Student: What surface does this 87-residue minibinder cover on its target, an ester cyclase?

Target sequence: MSTETSRRLVARFYDEVLNGRHLEVIDEIAAPDYLENDPLPGQGDGREGLHDRVSALVSALEPHFTVEDVIAEGDRIVVRWRHRGTHVGTFLGVPATGKAFDIAGIDIYRVAGDRLAEHWHVVDQLAMLAQLGLLPAPEGAAP

Starting binder: SRRRERRRGLRLFKRFKREFAEIKGDKQKAGVIVLLMWELFKRNPRAFLEFMEALEEELEKKGFEFTAEGVMEIDLREFLRMFLRYF

Predicted complex (target, then binder):
Amino acid sequence: MSTETSRRLVARFYDEVLNGRHLEVIDEIAAPDYLENDPLPGQGDGREGLHDRVSALVSALEPHFTVEDVIAEGDRIVVRWRHRGTHVGTFLGVPATGKAFDIAGIDIYRVAGDRLAEHWHVVDQLAMLAQLGLLPAPEGAAP
Amino acid sequence: SRRRERRRGLRLFKRFKREFAEIKGDKQKAGVIVLLMWELFKRNPRAFLEFMEALEEELEKKGFEFTAEGVMEIDLREFLRMFLRYF
Repeated sequence: MSTETSRRLVARFYDEVLNGRHLEVIDEIAAPDYLENDPLPGQGDGREGLHDRVSALVSALEPHFTVEDVIAEGDRIVVRWRHRGTHVGTFLGVPATGKAFDIAGIDIYRVAGDRLAEHWHVVDQLAMLAQLGLLPAPEGAAP
Repeated sequence: SRRRERRRGLRLFKRFKREFAEIKGDKQKAGVIVLLMWELFKRNPRAFLEFMEALEEELEKKGFEFTAEGVMEIDLREFLRMFLRYF
């Protein structure tokens, strides 16, 4: 119904929460029973799990998200973005590498009751691991 | 069933995640292994269980325990080679 509402929710999440570090905004824009389909290892349920996930990401990666496309139809929002940051803290059990990264990804949300209610994603994790120096060299590469 | 496989896989993953958190050595390798295990489990719990069975057999053959410490004895390149057969 309201694609304007959907686009506003997305702008608040990426600009205010992720880039601006205003995590309290999550309470305004996410449903209490927020359903995560692509959880981080050990992510808890609901909006509280989203809070913890965002807190971990912000503190460990110093992220900046650039939103490149937003497509809204019905109760679905698709966001294509770039995620730039520096691995300065422990993230998902991996101690800081000190290295910068710049990766692409897509988030998909379901909206209900003027709030983000459900989430899926695809993230270029291969690029991130490679840029952070966490993958072994290809077999047969010269030392 | 799929539900039983998912429950068994999640229990096994959580055990290993906890054990890898206690690794004192190469913590970056430990973290990467946890991420790889998680992605396989999410994608296909049955394949994750099959991978973990193959991993257990390889550790036993090498004389290591089926624990995070045992898995850390496998070179990351060899781990990835085994892993990709199931991913």

Tutor: It covers loops rich in proline and leucine, around target residues Pro39 to Pro41, Leu92 to Pro95, and Leu134 to Glu139. All structures and binding effects here are computed, not measured. Mutations are always in the binder, and their contact partners belong to the target. Each variant is compared with the reference, the best design so far.

Student: In helix 5, Leu76 rests against the target's Pro136. What does L76Y do?

Tutor: It is expected to enhance affinity and becomes the reference. Tyr76 keeps that contact and hydrogen-bonds to the backbone of Leu134, probably a useful anchor that a leucine side chain cannot supply. The binder's Glu39 also gains a hydrogen bond to Gln125.

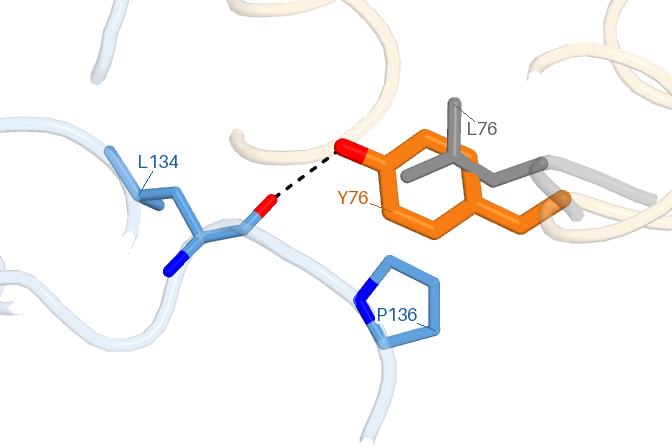
L76Y beside Leu134 and Pro136, with the old side chain gray, the new one orange and target residues blue. In every panel, a dashed line is a polar contact in that particular model; the discussion ignores those that don't recur across predictions.

Student: Gln28, in helix 2, touches Pro95 and Leu134. How about Q28M?

Tutor: Predicted affinity decreases sharply. The binder cannot be placed reliably, so there are no contacts to explain why.

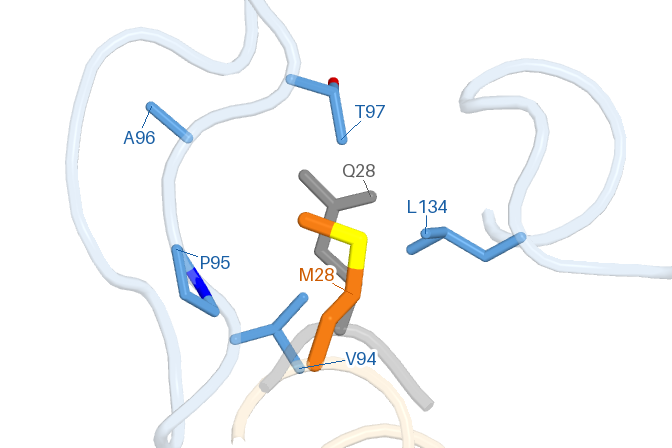
Q28M near target Val94 to Thr97 and Leu134.

Student: Q28K+L35E+Y76F changes both those positions and Leu35, which meets Leu92 and Val94 from helix 2. What happens?

Tutor: This variant is predicted to bind worse. It docks differently, with Lys28 pairing with Asp124 but close to the like-charged Arg82, Glu35 against Val122, and Phe76 against Arg80. A charge facing the original hydrophobic patch may contribute.

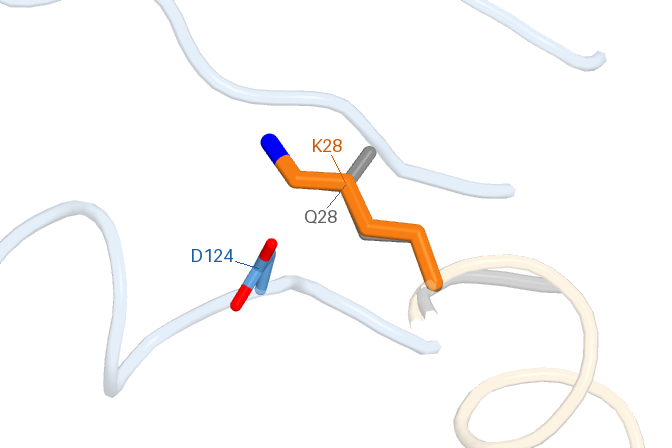
Q28K near target Asp124, with the old binder overlaid on the new pose.

Student: Lys17 in helix 1 grazes Pro41, and the terminal Phe87 has no lasting partner. What if they change along with Leu35, in K17Y+L35I+F87Y?

Tutor: Predicted affinity increases, and all three are carried forward. Tyr17 lies against Pro41 and Gly42 and hydrogen-bonds to the Pro41 backbone, Ile35 meets Leu92 and Leu129, and Tyr87 reaches Leu126. Wider hydrophobic coverage plausibly outweighs the loss of Glu39's hydrogen bond, though no single mutation can be credited.

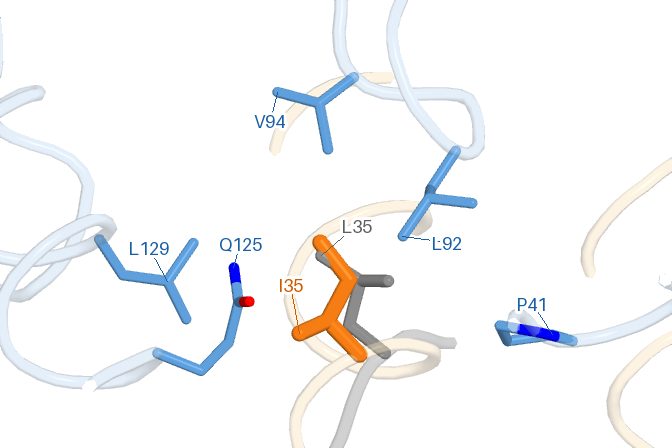
L35I among target Pro41, Leu92, Val94, Gln125 and Leu129.

Student: And L36Y+Y76R+E78D? Leu36 in helix 2 contacts Leu126 and Leu129, Tyr76 holds Leu134 and Pro136, and Glu78 has no regular partner.

Tutor: That is expected to reduce affinity greatly. Tyr36 meets Leu129 and Leu135, Arg76 only skims Pro136, Asp78 stays unengaged, and Tyr87 leaves Leu126. Both the lost backbone bond and the disturbed packing could matter.

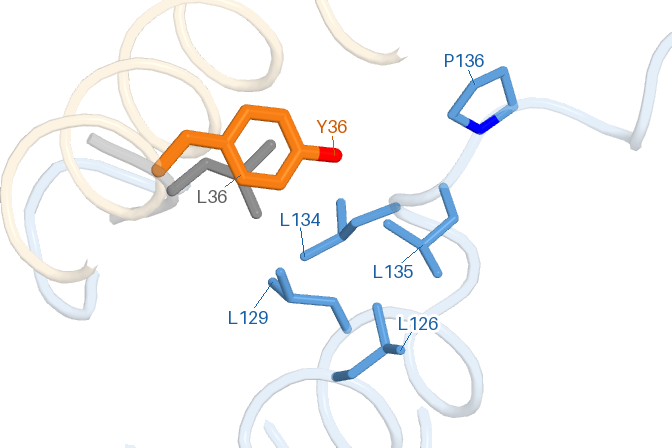
L36Y with target Leu126, Leu129 and Leu134 to Pro136.

Student: Gln28 now touches Leu134, and Glu39 in helix 2 leans on Gln125. What about Q28P+E39S+E78Q?

Tutor: It is predicted to bind far worse. Pro28 and Ser39 make only glancing contacts, Gln78 makes no steady one, and Tyr17 loses its hydrogen bond, although binder Val32 gains Leu129. Proline may strain the helix, and serine may be too short.

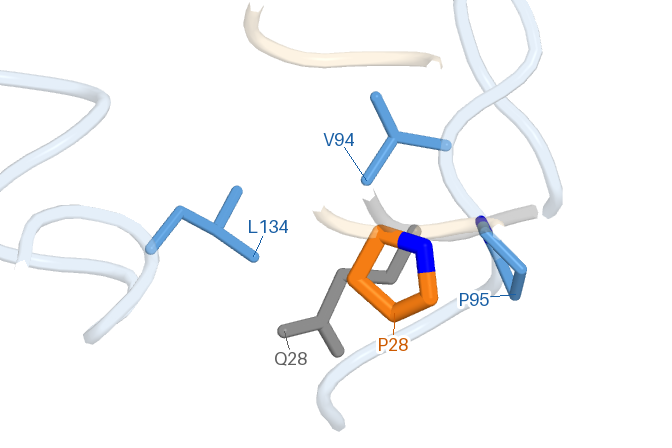
Q28P beside target Val94, Pro95 and Leu134.

Student: K27H+L36E+Y87L alters Lys27, which lies on Pro95 from helix 2, and two residues touching Leu126. How does it fare?

Tutor: Predicted affinity falls steeply, and no trustworthy pose emerges. One suspect is the cost of burying glutamate among leucines.

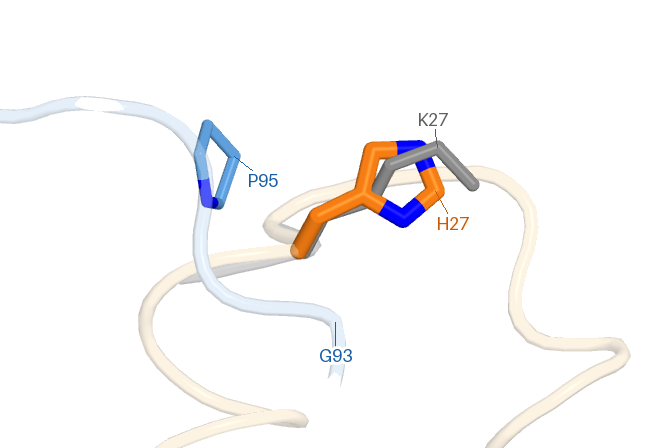
K27H near target Gly93 and Pro95, with the variant overlaid on the earlier pose.

Student: What does E39K alone do, at the contact with Gln125?

Tutor: It is expected to reduce affinity severely. The binder shifts, and Lys39 forms a salt bridge with Asp38, bonds to the His121 backbone and touches Val122. These attractive contacts apparently cannot replace the original arrangement.

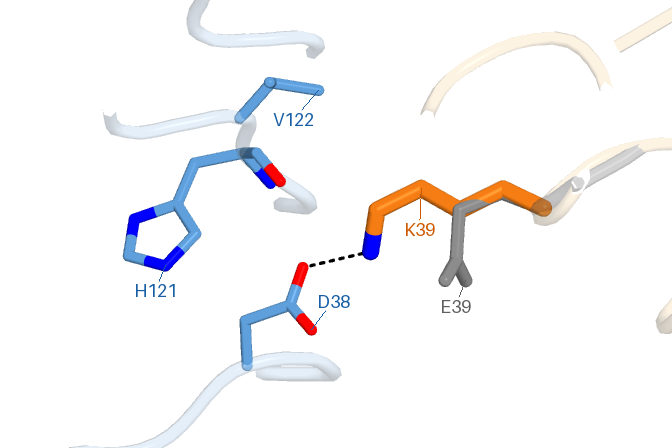
E39K with target Asp38, His121 and Val122, with the old binder overlaid on the new pose.

Student: Arg77 in helix 5 sits against Pro136. And R77Y?

Tutor: Predicted affinity decreases. Tyr77 contacts Ala137 and Pro138 instead, while binder Val32 gains Leu129. Staying on Pro136 may be worth more than those additions.

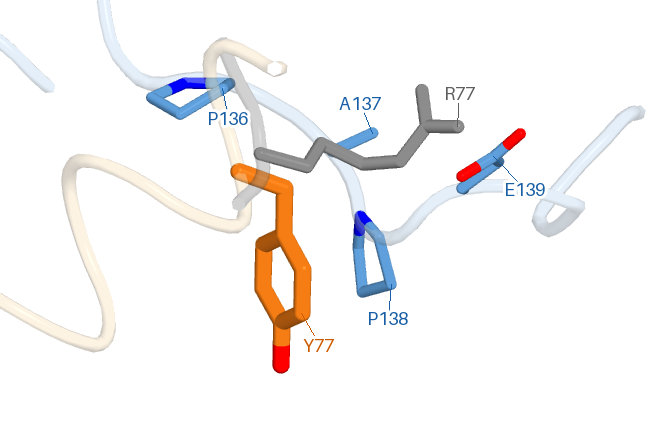
R77Y along target Pro136 to Glu139.

Student: What about Q28R+I35F+Y76L, changing Gln28 on Leu134, Ile35 on Leu92 and Leu129, and the backbone-bonded Tyr76?

Tutor: The variant is predicted to bind much worse. Arg28 adds Pro95, Thr97 and a bond to the Ala96 backbone, and Phe35 adds Gln125, but Leu76 retains only Pro136. The missing tyrosine bond or crowding by larger side chains may outweigh the gains.

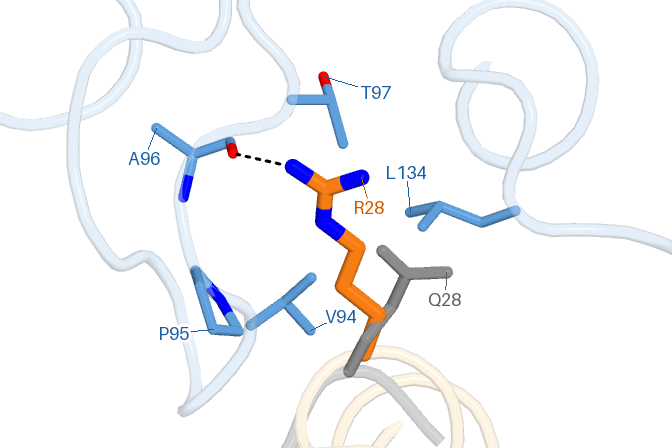
Q28R beside target Val94 to Thr97 and Leu134.

Student: Tyr87 touches Leu126. What follows from Y87W?

Tutor: It is expected to reduce affinity. Trp87 touches the same leucine, so the contacts leave this unexplained.

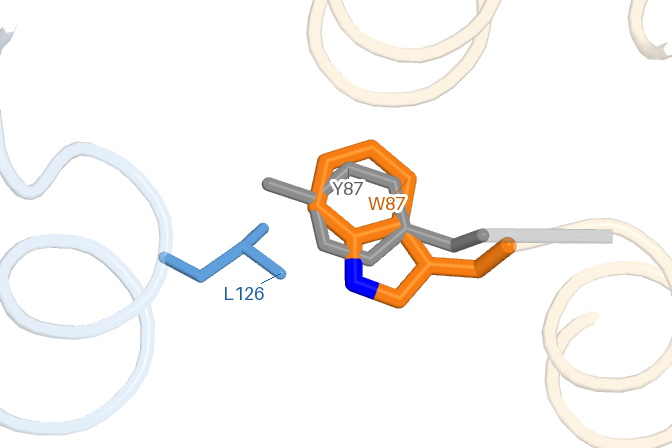
Y87W next to target Leu126.

Student: And E39Y, again opposite Gln125?

Tutor: Predicted affinity drops, even though Tyr39 both touches and hydrogen-bonds to Gln125. Glutamate's charge might matter, but the contacts do not show how.

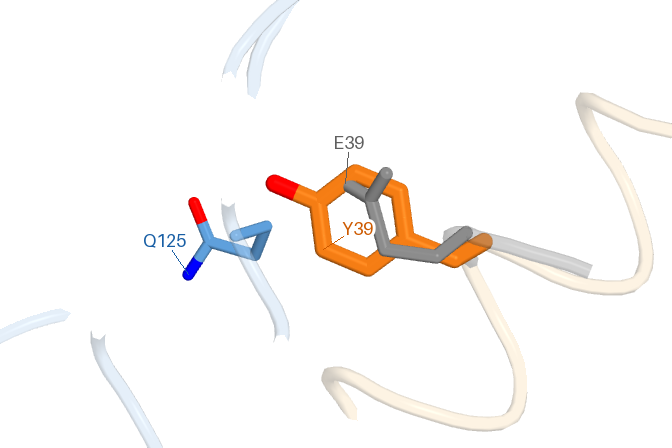
E39Y next to target Gln125.

Student: Leu80 in helix 5 also rests on Pro136. What does L80V do?

Tutor: It is predicted to bind better and becomes the reference. Val80 keeps the same partner, so the reason is unclear; perhaps the smaller side chain fits more easily.

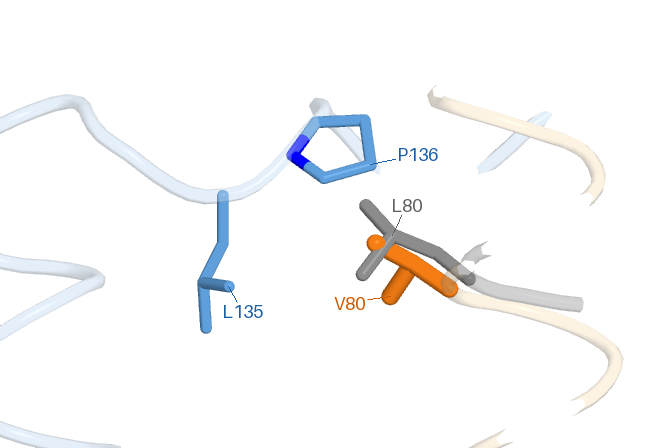
L80V beside target Leu135 and Pro136.

Student: What about L36Y by itself, where leucine meets Leu126 and Leu129?

Tutor: Predicted affinity decreases greatly, with no dependable pose. Tyrosine may be too bulky here, which could also have burdened the earlier variant containing it.

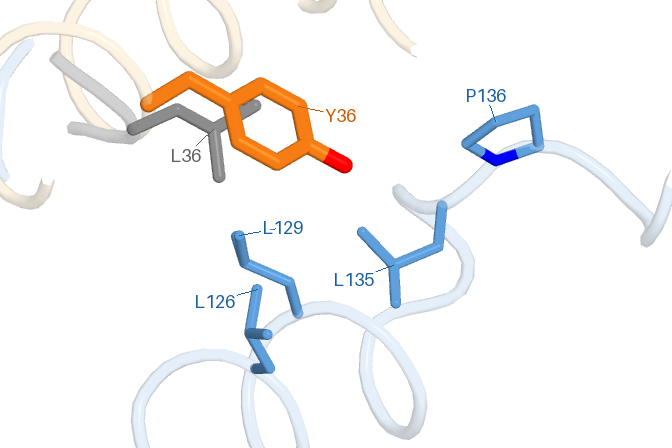
L36Y near target Leu126, Leu129, Leu135 and Pro136.

Student: Q28E+I35L+F83Y revisits Gln28 on Leu134 and Ile35 on Leu92 and Leu129, plus Phe83, which brushes Leu126 from helix 5. The result?

Tutor: It is predicted to bind far worse. Glu28 keeps Leu134, but Leu35 holds only Leu92, Tyr83 has no stable partner, and the binder's Leu36 and Glu39 lose theirs. Helix 2 seems to loosen from the target's helix.

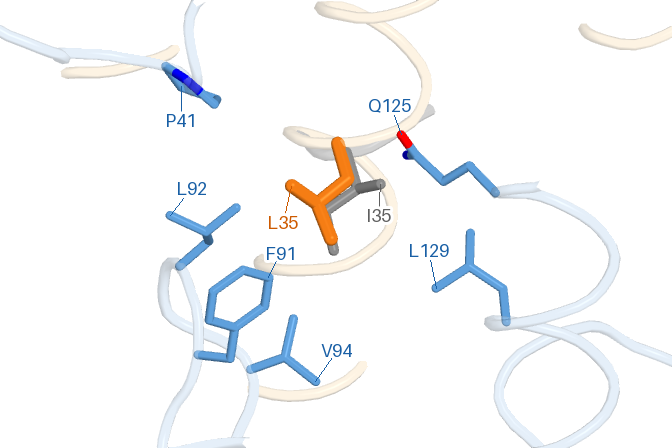
I35L among target Pro41, Phe91, Leu92, Val94, Gln125 and Leu129.

Student: Val32 in helix 2 contacts Val94 and Leu134. How does V32Q fare?

Tutor: A large decrease in affinity is predicted. Gln32 keeps only Leu134, and its polar amide probably suits this hydrophobic spot poorly.

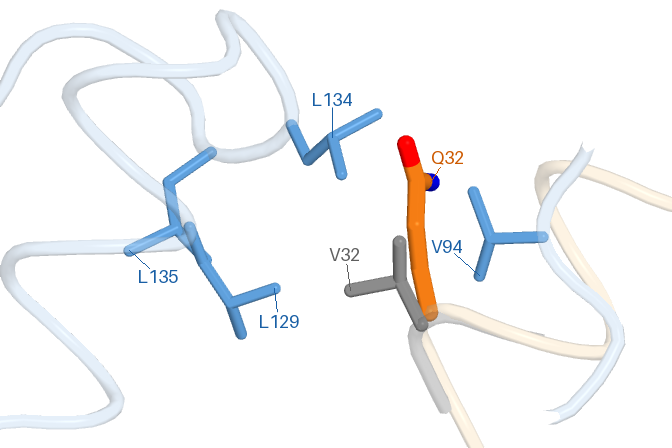
V32Q with target Val94, Leu129, Leu134 and Leu135.

Student: And K27I+Q28F+E39L, replacing the polar residues on Pro95, Leu134 and Gln125?

Tutor: That is expected to reduce affinity sharply. In a different pose, Ile27 is disengaged, Phe28 meets Arg80 and Leu39 meets Val122. The polar originals may help specify where the binder sits.

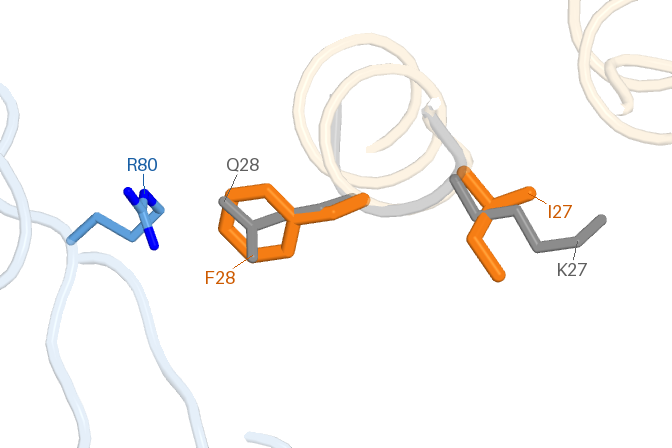
Q28F and K27I with target Arg80, with the old binder overlaid on the new pose.

Student: Phe13 in helix 1 touches Pro41, Leu36 meets Leu126 and Leu129, and Leu84 in helix 5 grazes Leu126. What of F13Q+L36F+L84F?

Tutor: Predicted affinity is much lower. Phe36 adds Leu135 and Phe84 settles on Leu126, but Gln13 lets go of Pro41. Losing an aromatic ring against proline may hurt, as may bulk at position 36.

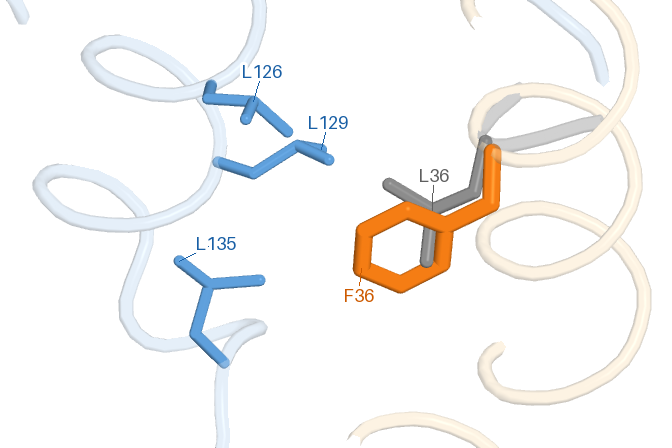
L36F among target Leu126, Leu129 and Leu135.

Student: Trp38 in helix 2 spans Pro39 to Pro41 and hydrogen-bonds to the Pro39 backbone. What about K27M+W38L+V80L, which also changes residues on Pro95 and Pro136?

Tutor: It is predicted to bind much worse. The binder relocates, leaving Met27 and Leu38 without steady partners and Leu80 against Ile71, Val78, Arg80 and Ile106. Losing tryptophan's broad ring and hydrogen bond is a plausible cause, though not isolated here.

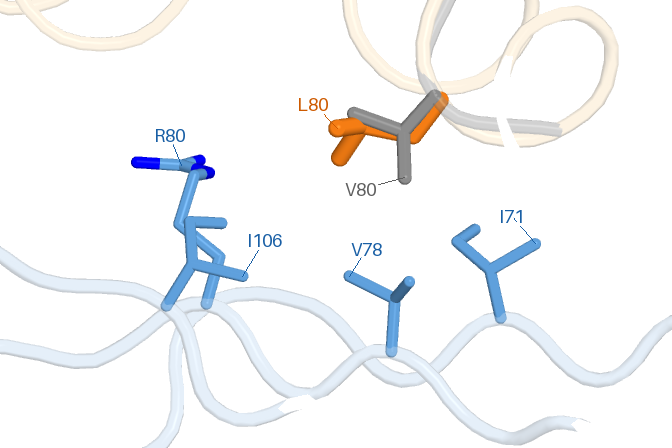
V80L with target Ile71, Val78, Arg80 and Ile106, with the old binder overlaid on the new pose.

Student: Which design is best overall?

Tutor: The one carrying K17Y+L35I+L76Y+L80V+F87Y. It has a confidently modelled interface and is predicted to bind far better than the start.

Final binder: SRRRERRRGLRLFKRFYREFAEIKGDKQKAGVIVILMWELFKRNPRAFLEFMEALEEELEKKGFEFTAEGVMEIDYREFVRMFLRYY

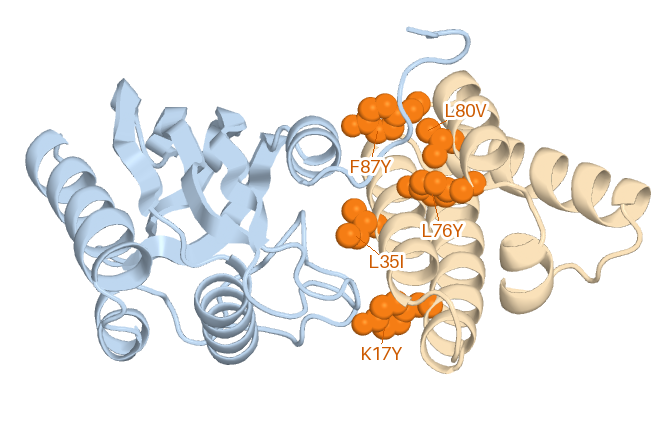
The final complex, with the target pale blue, the binder pale orange and side chains that differ from the start as orange spheres.

Student: So what does this target want from a binder?

Tutor: The predictions favor aromatic side chains on its proline-rich loops, especially ones that also hydrogen-bond to backbone. The binder's Phe13, Tyr17 and Trp38 gather at target Pro41, with Trp38 bonding to Pro39. Tyr76 bonds to Leu134 and, with Arg77 and a compact Val80, covers Pro136.

Against the target's leucines, they favor modest aliphatic residues at the binder's Val32, Ile35 and Leu36, with tyrosine rather than tryptophan at 87. Around these, they favor keeping the polar Lys27 on Pro95, Gln28 on Leu134 and Glu39 on Gln125. Lys42 bonds to His121 and Arg81 pairs with Glu139, though no variant tests either.

They disfavor polar residues at binder positions 32, 35 and 36, rings at 36, and replacing Gln28 or Glu39, with less certainty wherever mutations appear only in combination. Extra contacts alone do not ensure higher predicted affinity, particularly when the binder moves to make them.